Interviewer: An arginine in a loop of our target, a putative tail fiber protein, meets both chains of the starting antibody Fv.

The target is: MPNKQWGYCSSRTATFPIPFPTAALFIVAVPKTTSTSATATGAEYLGTTSVNLYLHGTSGWYFVGGH

The starting antibody is: VH: EVQLQQSGPELEKPGASVKISCMASGYTFTDYYMNWVKQSNGKSLEWIGNIFTGDDDARYNQKFKDKATLTVDKSSSTAYMQLKSLTSEDSAVYYCARDDDEYGDDYAMAYWGQGTSVTVSS VL: DIVMTQSPATLSVTPGDRVSLSCRASQSVYKYLHWYQQKSHESPRLLIKYNKRYNIPSRFSGSGSGSDFTLSINSVEPEDVGVYYCQNDLDLPYTFGSGTKLEIK

Predicted structure:
């Protein structure tokens, strides 16, 4: 089972390639943007299969860890 | 003051193409997504797609991916939507709308153009 | 695609009435729901984002989460006539409800 996964998300919901069997523990995400005014990112509802990301314009890359 | 000014009404024949413009002012054009919305029969609202104007990154509702093409002209701060192969089902009012991305966490369409009426005659 | 179901389709009221407009999503959209007002011959206007008012009178309020949301108007005024739409921004494509028409008797 992977302890770490990553991907590209073009929507708010990022669905992990493989569900974590027990828990997702952390998430890091970076927006795909050239905007200097839209630097904030965030995450909510981090679960074993997915997370909802706040990426300016809803596209970007994420890195998630769990077990 | 954010303003979105759309091009005027269009009357077209079936099979034609139309290109609608949306000229933006009052903000840094290249920093935001521009959305396009179809309103049919004065009621039904459908999201067509959006485009990040800074790098021409367009995303489409799958329903419209073979109908609409979104482009921008950064030098004139203008977004465009081209509709091809027009049919009577394309008769609608079309809006451009910019999100309210002040904190990078909301995609609500806070600023709307005045709308462009497209009528496809039979 | 997430289906947004609004009810009632039409609501006829007297000025001063307290009203509630319902919006239901076909799946959880968490908090990611907005409300728009469209007056006759005008563009839609953002009223509520994530249950927070957006530059509108305090008589308007939004509530709910998950799949069941409500727009409330504590005391309807004549200028509130129009169609109200809910819209989710959970995932693409964004989708709108069919609208609730508010009219004065």
């Amino acid at each position: 089972m992977p302890n770490k996964q990553w991907g590209y998300c073009s929507s708010r919901t990022a669905t992990f390639p493989i569900p974590f069997p027990t828990a997702a523990l952390f998430i890091v995400a970076v927006p795909k943007t050239t905007s200097t005014s839209a630097t904030a990112t965030g995450a909510e509802y981090l679960g074993t299969t997915s997370v909802n990301l706040y990426l300016h314009g809803t596209s970007g890359w994420y890195f998630v860890g769990g077990h | 003051e954010v303003q979105l000014q759309q091009s005027g009404p269009e009357l077209e024949k079936p099979g034609a193409s139309v290109k609608i413009s949306c000229m933006a002012s009052g903000y840094t054009f290249t920093d935001y997504y521009m959305n396009w919305v179809k309103q049919s029969n004065g009621k039904s609202l459908e999201w067509i797609g959006n485009i990040f104007t800074g790098d021409d990154d367009a995303r489409y509702n799958q329903k419209f991916k073979d109908k609409a093409t979104l482009t921008v002209d950064k030098s004139s701060s203008t977004a465009y939507m081209q509709l091809k192969s027009l049919t009577s089902e394309d008769s609608a009012v079309y809006y451009c709308a910019r999100d309210d991305d002040e904190y990078g966490d909301d995609y609500a369409m806070a600023y709307w153009g005045q709308g462009t009426s497209v009528t496809v005659s039979s | 695609d997430i289906v947004m179901t609004q009810s009632p389709a039409t609501l006829s009221v007297t000025p001063g009435d307290r009203v509630s407009l319902s919006c239901r999503a076909s799946q959880s959209v968490y908090k990611y729901l907005h409300w728009y007002q469209q007056k006759s011959h005008e563009s839609p206007r953002l009223l509520i984002k994530y249950n927070k008012r957006y530059n509108i009178p305090s008589r308007f309020s939004g509530s709910g989460s998950g799949s069941d949301f409500t727009l409330s108007i504590n005391s309807v005024e004549p200028e509130d006539v129009g169609v109200y739409y809910c819209q989710n921004d959970l995932d693409l494509p964004y989708t709108f409800g069919s609208g609730t028409k508010l009219e004065i008797k």

What surrounds that arginine?

Designer: Everything said here about binding, structures and outcomes alike, is computed rather than measured. H: and L: mark the heavy and light chains, each numbered sequentially, and target residues have no prefix. The arginine, R12, forms a salt bridge with L:D89, hydrogen-bonds to L:Y50, and lies against H:Y107 and L:Y32.

Interviewer: With that antibody as the template, what does H:D101Y/L:Y30M do?

Designer: The predicted effect is negative. In the template, H:D101 hydrogen-bonds to H56 and L:Y30 rests against Y45. The new design cannot be placed reliably, so either mutation could be responsible.

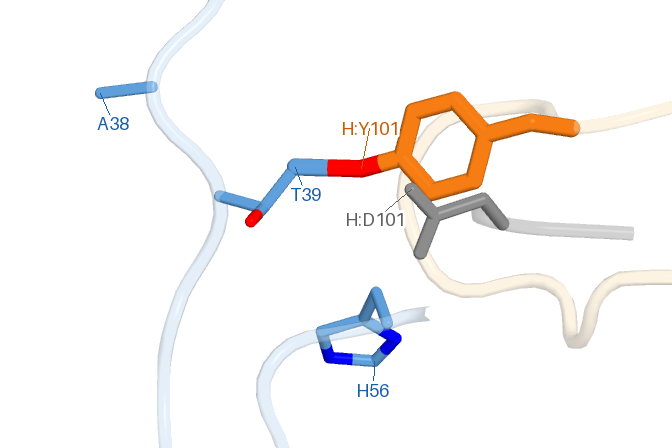
H:D101Y near A38, T39 and H56, with the old side chain gray, the new one orange and target residues blue. Each close-up shows one of several predicted models, with close polar atoms joined by dashes; the text follows the consensus of the predictions, so the two can differ.

Interviewer: And H:Y103I/L:Y30S/L:D91T?

Designer: That also comes out negative in the prediction. H:Y103 only grazes A40, but the other mutations replace the ring against Y45 and an aspartate hydrogen-bonded to S11, T13 and the R12 backbone. The new contacts are uncertain.

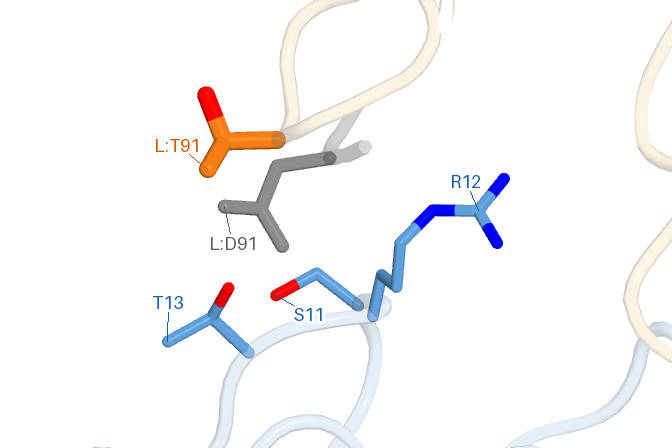
L:D91T beside S11, R12 and T13.

Interviewer: What about H:F52I/H:D55K/H:Y107H?

Designer: The predicted effect is roughly neutral, so the template stays. H:F52 normally lies against S35 and H:Y107 against R12, while H:D55 skims K32. Without a dependable pose, the contacts cannot explain this tolerance.

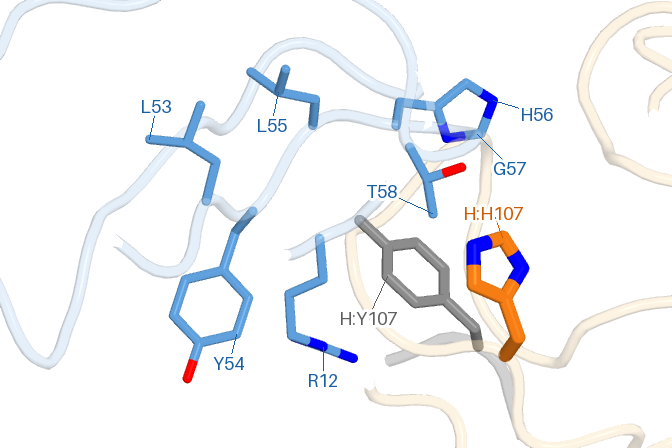
H:Y107H, overlaid on the template's pose, near R12, Y54, H56 and G57.

Interviewer: How does H:D57L/L:D91N fare?

Designer: Its predicted effect is positive, and it becomes the template. H:57 trades a faint contact with S59 for one with K32. L:N91 keeps the aspartate's hydrogen bonds along S11 to T13, though it loses the packing against T13. Shedding two negative charges may make the interface cheaper to bury, but neither mutation is isolated.

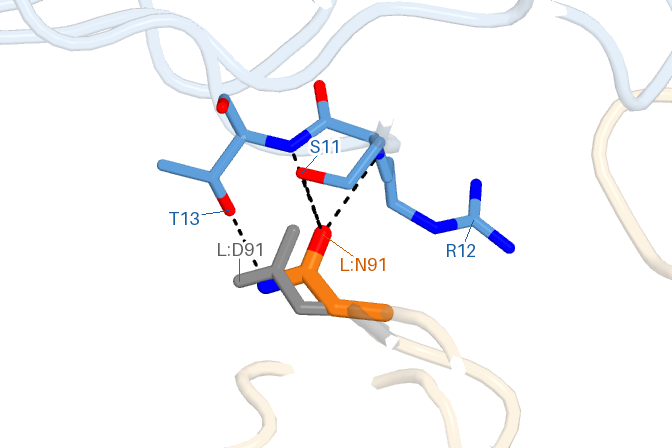
L:D91N beside S11, R12 and T13.

Interviewer: From there, H:L57V/L:Y30R/L:N91D?

Designer: The prediction is strongly negative. This restores the charge at L:91, removes the ring lying against Y45 and N52, and alters a marginal contact with K32. No trustworthy pose shows which matters most.

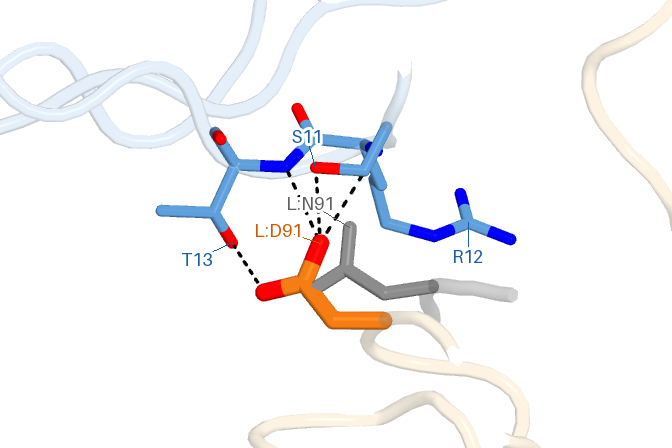
L:N91D beside S11, R12 and T13.

Interviewer: What happens with H:Y107W/L:Y30I/L:K31Y?

Designer: A large negative effect is predicted. H:Y107 fits against R12, Y54 and G57, L:Y30 covers Y45 and N52, and L:K31 forms a salt bridge with E44. A bulkier ring, a missing ring or the lost charge could each hurt, but the new arrangement is unresolved.

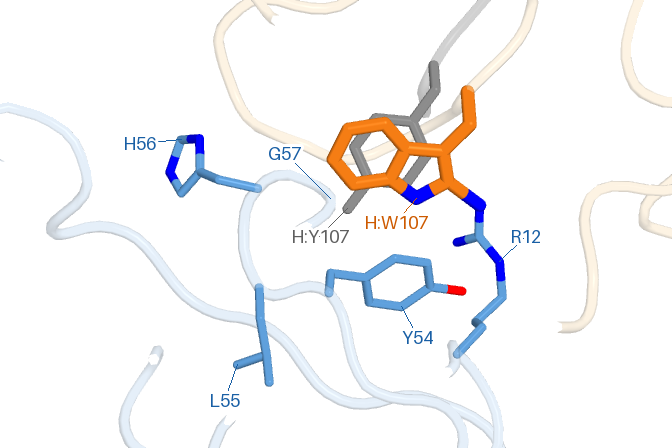
H:Y107W among R12, Y54, L55, H56 and G57.

Interviewer: And L:Y30V/L:Y32Q/L:L90I?

Designer: Here too the predicted effect is strongly negative. L:Y32 contacts R12, Y45 and N52 and hydrogen-bonds to E44, while the L:L90 backbone bonds to R12. Removing two tyrosines plausibly uncovers this patch, although no reliable pose confirms it.

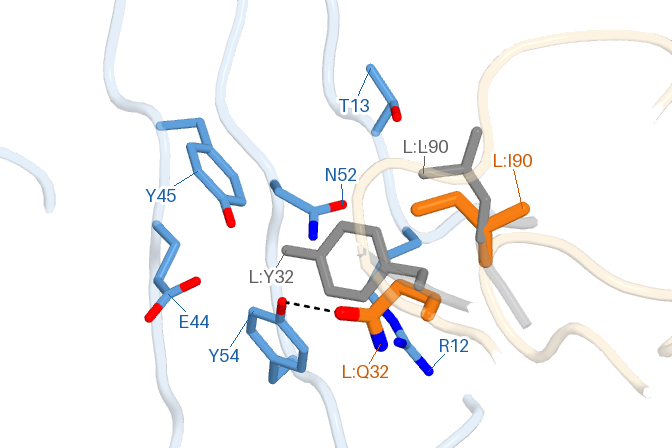
L:Y32Q/L:L90I near R12, T13, E44, Y45 and N52.

Interviewer: What does H:Y33L do?

Designer: Its predicted effect is strongly positive, making it the new template. Leucine keeps the packing against G57 but gives up tyrosine's hydrogen bonds to the H56 and G57 backbone. Elsewhere, L:L92 gains a backbone hydrogen bond to S11. Perhaps the smaller side chain lets both chains settle more comfortably on the target.

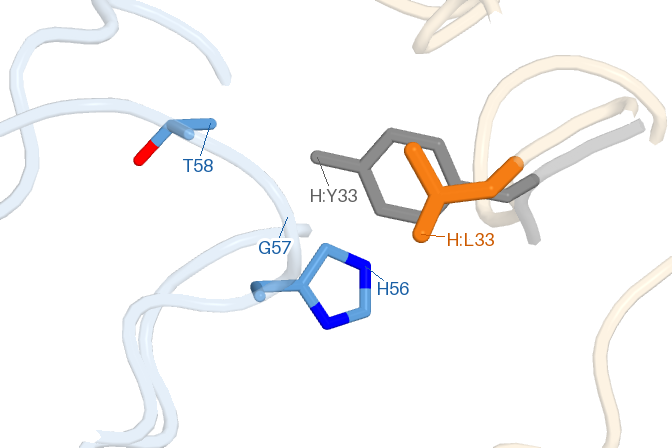
H:Y33L beside H56, G57 and T58.

Interviewer: How about H:Y107K/L:Y32F/L:L90V?

Designer: The modelled effect is sharply negative. Lysine bonds to the L55 and G57 backbone but loses the ring's packing against R12, Y54, H56 and G57. Phenylalanine lacks the hydroxyl that bonds to E44, and L:V90 loses the backbone bond to R12. The whole pose shifts, and new packing by H:L33 and H:F52 apparently fails to compensate.

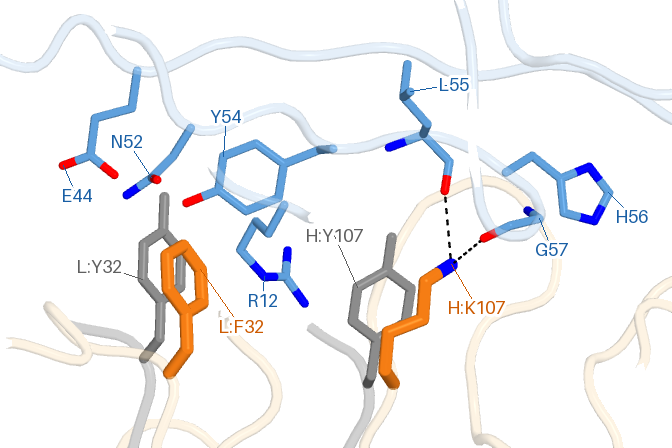
H:Y107K/L:Y32F near R12, E44, Y54, L55 and G57.

Interviewer: And L:Y32T/L:L90R?

Designer: Strongly negative, by the prediction. Threonine is probably too short to span R12, E44 and Y45 as tyrosine does, and an arginine at L:90 might repel R12. Both ideas are inferences, since the pose is uncertain.

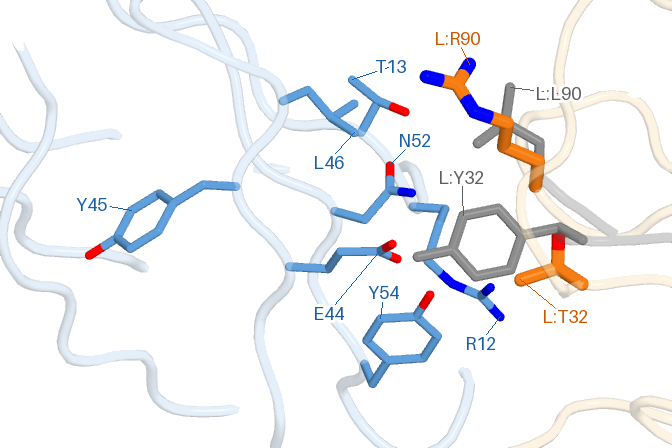
L:Y32T/L:L90R near R12, T13, E44, Y45 and N52.

Interviewer: What comes of L:L92Y?

Designer: The predicted effect is about neutral, and the template keeps leucine. Tyrosine retains the backbone bond to S11, adds packing there, and hydrogen-bonds to the G57 backbone. However, H:R59 loses its packing against G57, which may offset the gain.

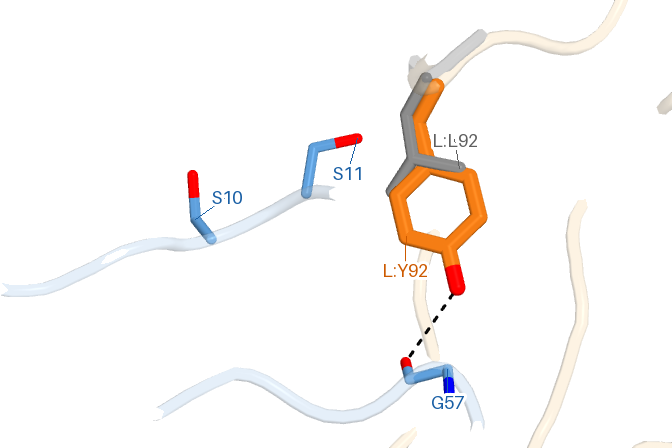
L:L92Y beside S10, S11 and G57.

Interviewer: And L:Y30R by itself?

Designer: Alone, it has a negative predicted effect. Arginine still lies against Y45 and replaces packing against N52 with a hydrogen bond, while H:R59 loses its G57 packing. A flat ring seems to suit this surface better than a flexible, charged chain.

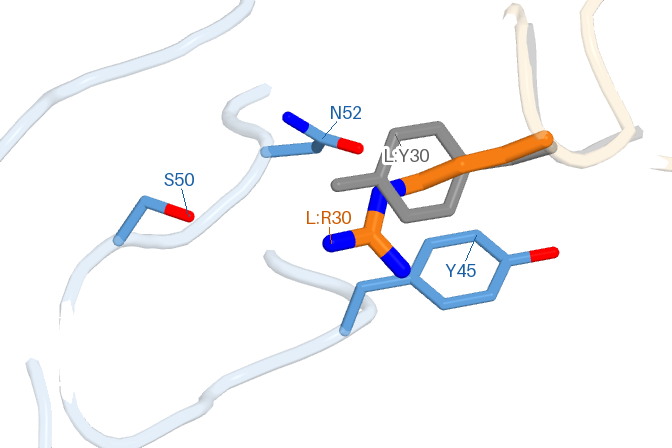
L:Y30R beside Y45, S50 and N52.

Interviewer: What about H:T53P?

Designer: The prediction is essentially neutral, and the mutation is not kept. Neither residue makes steady contact with the target, which may explain the indifference.

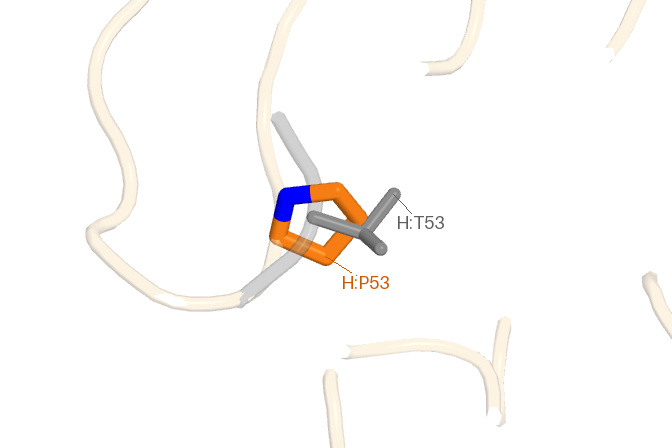
H:T53P, with no target residue close enough to draw.

Interviewer: How does H:R59L/H:D105T/L:Y32F turn out?

Designer: The computed effect is large and negative. It removes an acid close to E44, which might help, but also the arginine bonded to the G57 backbone and the hydroxyl bonded to E44. Both designs carrying L:Y32F fare poorly, though neither isolates it, and this one lacks a dependable pose.

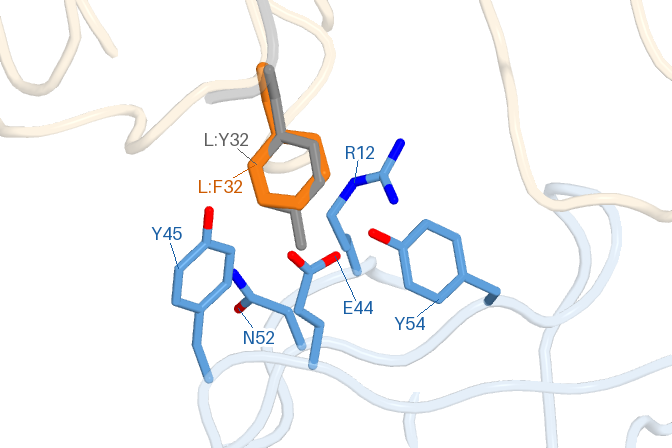
L:Y32F among R12, E44, Y45, N52 and Y54.

Interviewer: And L:Y32T alone?

Designer: That single mutation has a strongly negative predicted effect. The antibody can no longer be placed with confidence, suggesting that tyrosine's packing against R12, Y45 and N52, with its bond to E44, anchors the interface. This mutation could account for the L:Y32T/L:L90R result by itself.

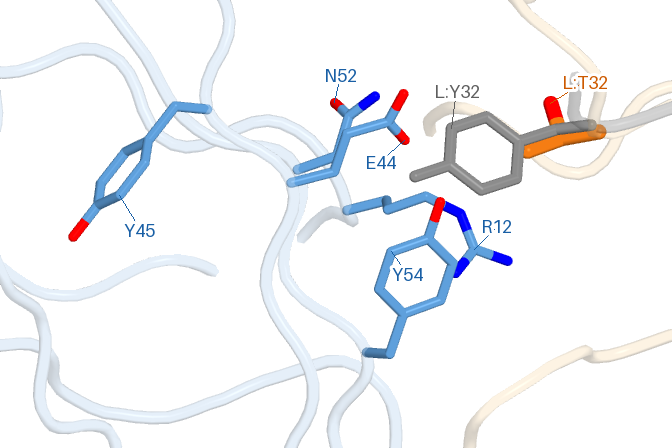
L:Y32T among R12, E44, Y45, N52 and Y54.

Interviewer: What does H:L57S/H:D105P/L:L92Y do?

Designer: The predicted effect is positive, and all three enter the template. H:D105 sits near the like-charged E44, whereas proline is uncharged, rests against Y54 and makes a backbone hydrogen bond to R12. H:S57 brushes T58 instead of K32. L:Y92 repeats its S11 and G57 contacts, with H:R59 again losing packing. Since L:L92Y alone is neutral, the gain probably needs one or both heavy-chain mutations.

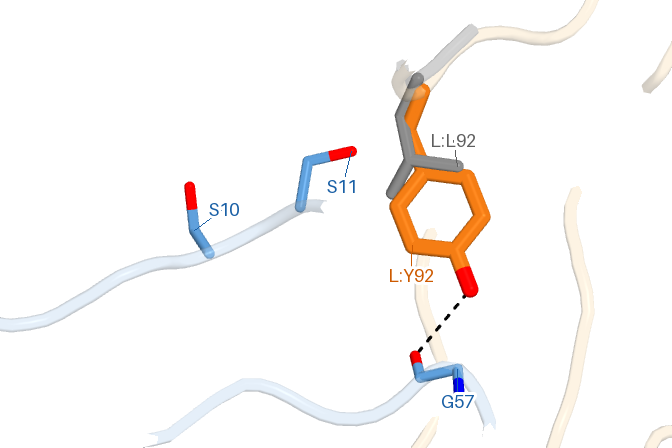
L:L92Y beside S10, S11 and G57.

Interviewer: Which design is best overall?

Designer: That one, carrying H:Y33L/H:D57S/H:D105P/L:D91N/L:L92Y relative to the start. The combined predicted effect is strongly positive, with moderate confidence in the modelled interface.

Its sequence is: VH: EVQLQQSGPELEKPGASVKISCMASGYTFTDYLMNWVKQSNGKSLEWIGNIFTGDDSARYNQKFKDKATLTVDKSSSTAYMQLKSLTSEDSAVYYCARDDDEYGPDYAMAYWGQGTSVTVSS VL: DIVMTQSPATLSVTPGDRVSLSCRASQSVYKYLHWYQQKSHESPRLLIKYNKRYNIPSRFSGSGSGSDFTLSINSVEPEDVGVYYCQNDLNYPYTFGSGTKLEIK

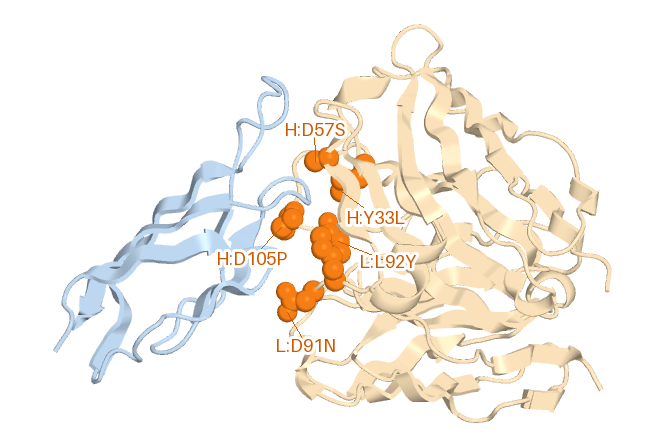
The whole final complex, with the target pale blue, the binder pale orange and side chains that differ from the start as orange spheres.

Interviewer: So what does this target want from a binder?

Designer: The predictions favor enclosing R12 with an acid at L:89, tyrosines at L:32, L:50 and H:107, and backbone hydrogen bonds. The evidence is firmest for L:Y32, while histidine at H:107 is tolerated in one combination. Nearby, they favor tyrosine at L:30 against Y45, and the best design keeps L:K31 paired with E44.

Against G57, they prefer leucine to tyrosine at H:33, with H:R59 retained to bond to the target's backbone. Uncharged asparagine at L:91, along S11 to T13, and proline at H:105, against Y54, also appear suitable, though each is supported only in combination.

The predictions argue against shrinking L:Y32 or putting arginine at L:30, and more tentatively against lysine or tryptophan at H:107 and an acid near E44. Extra hydrogen bonds alone do not ensure better predicted binding.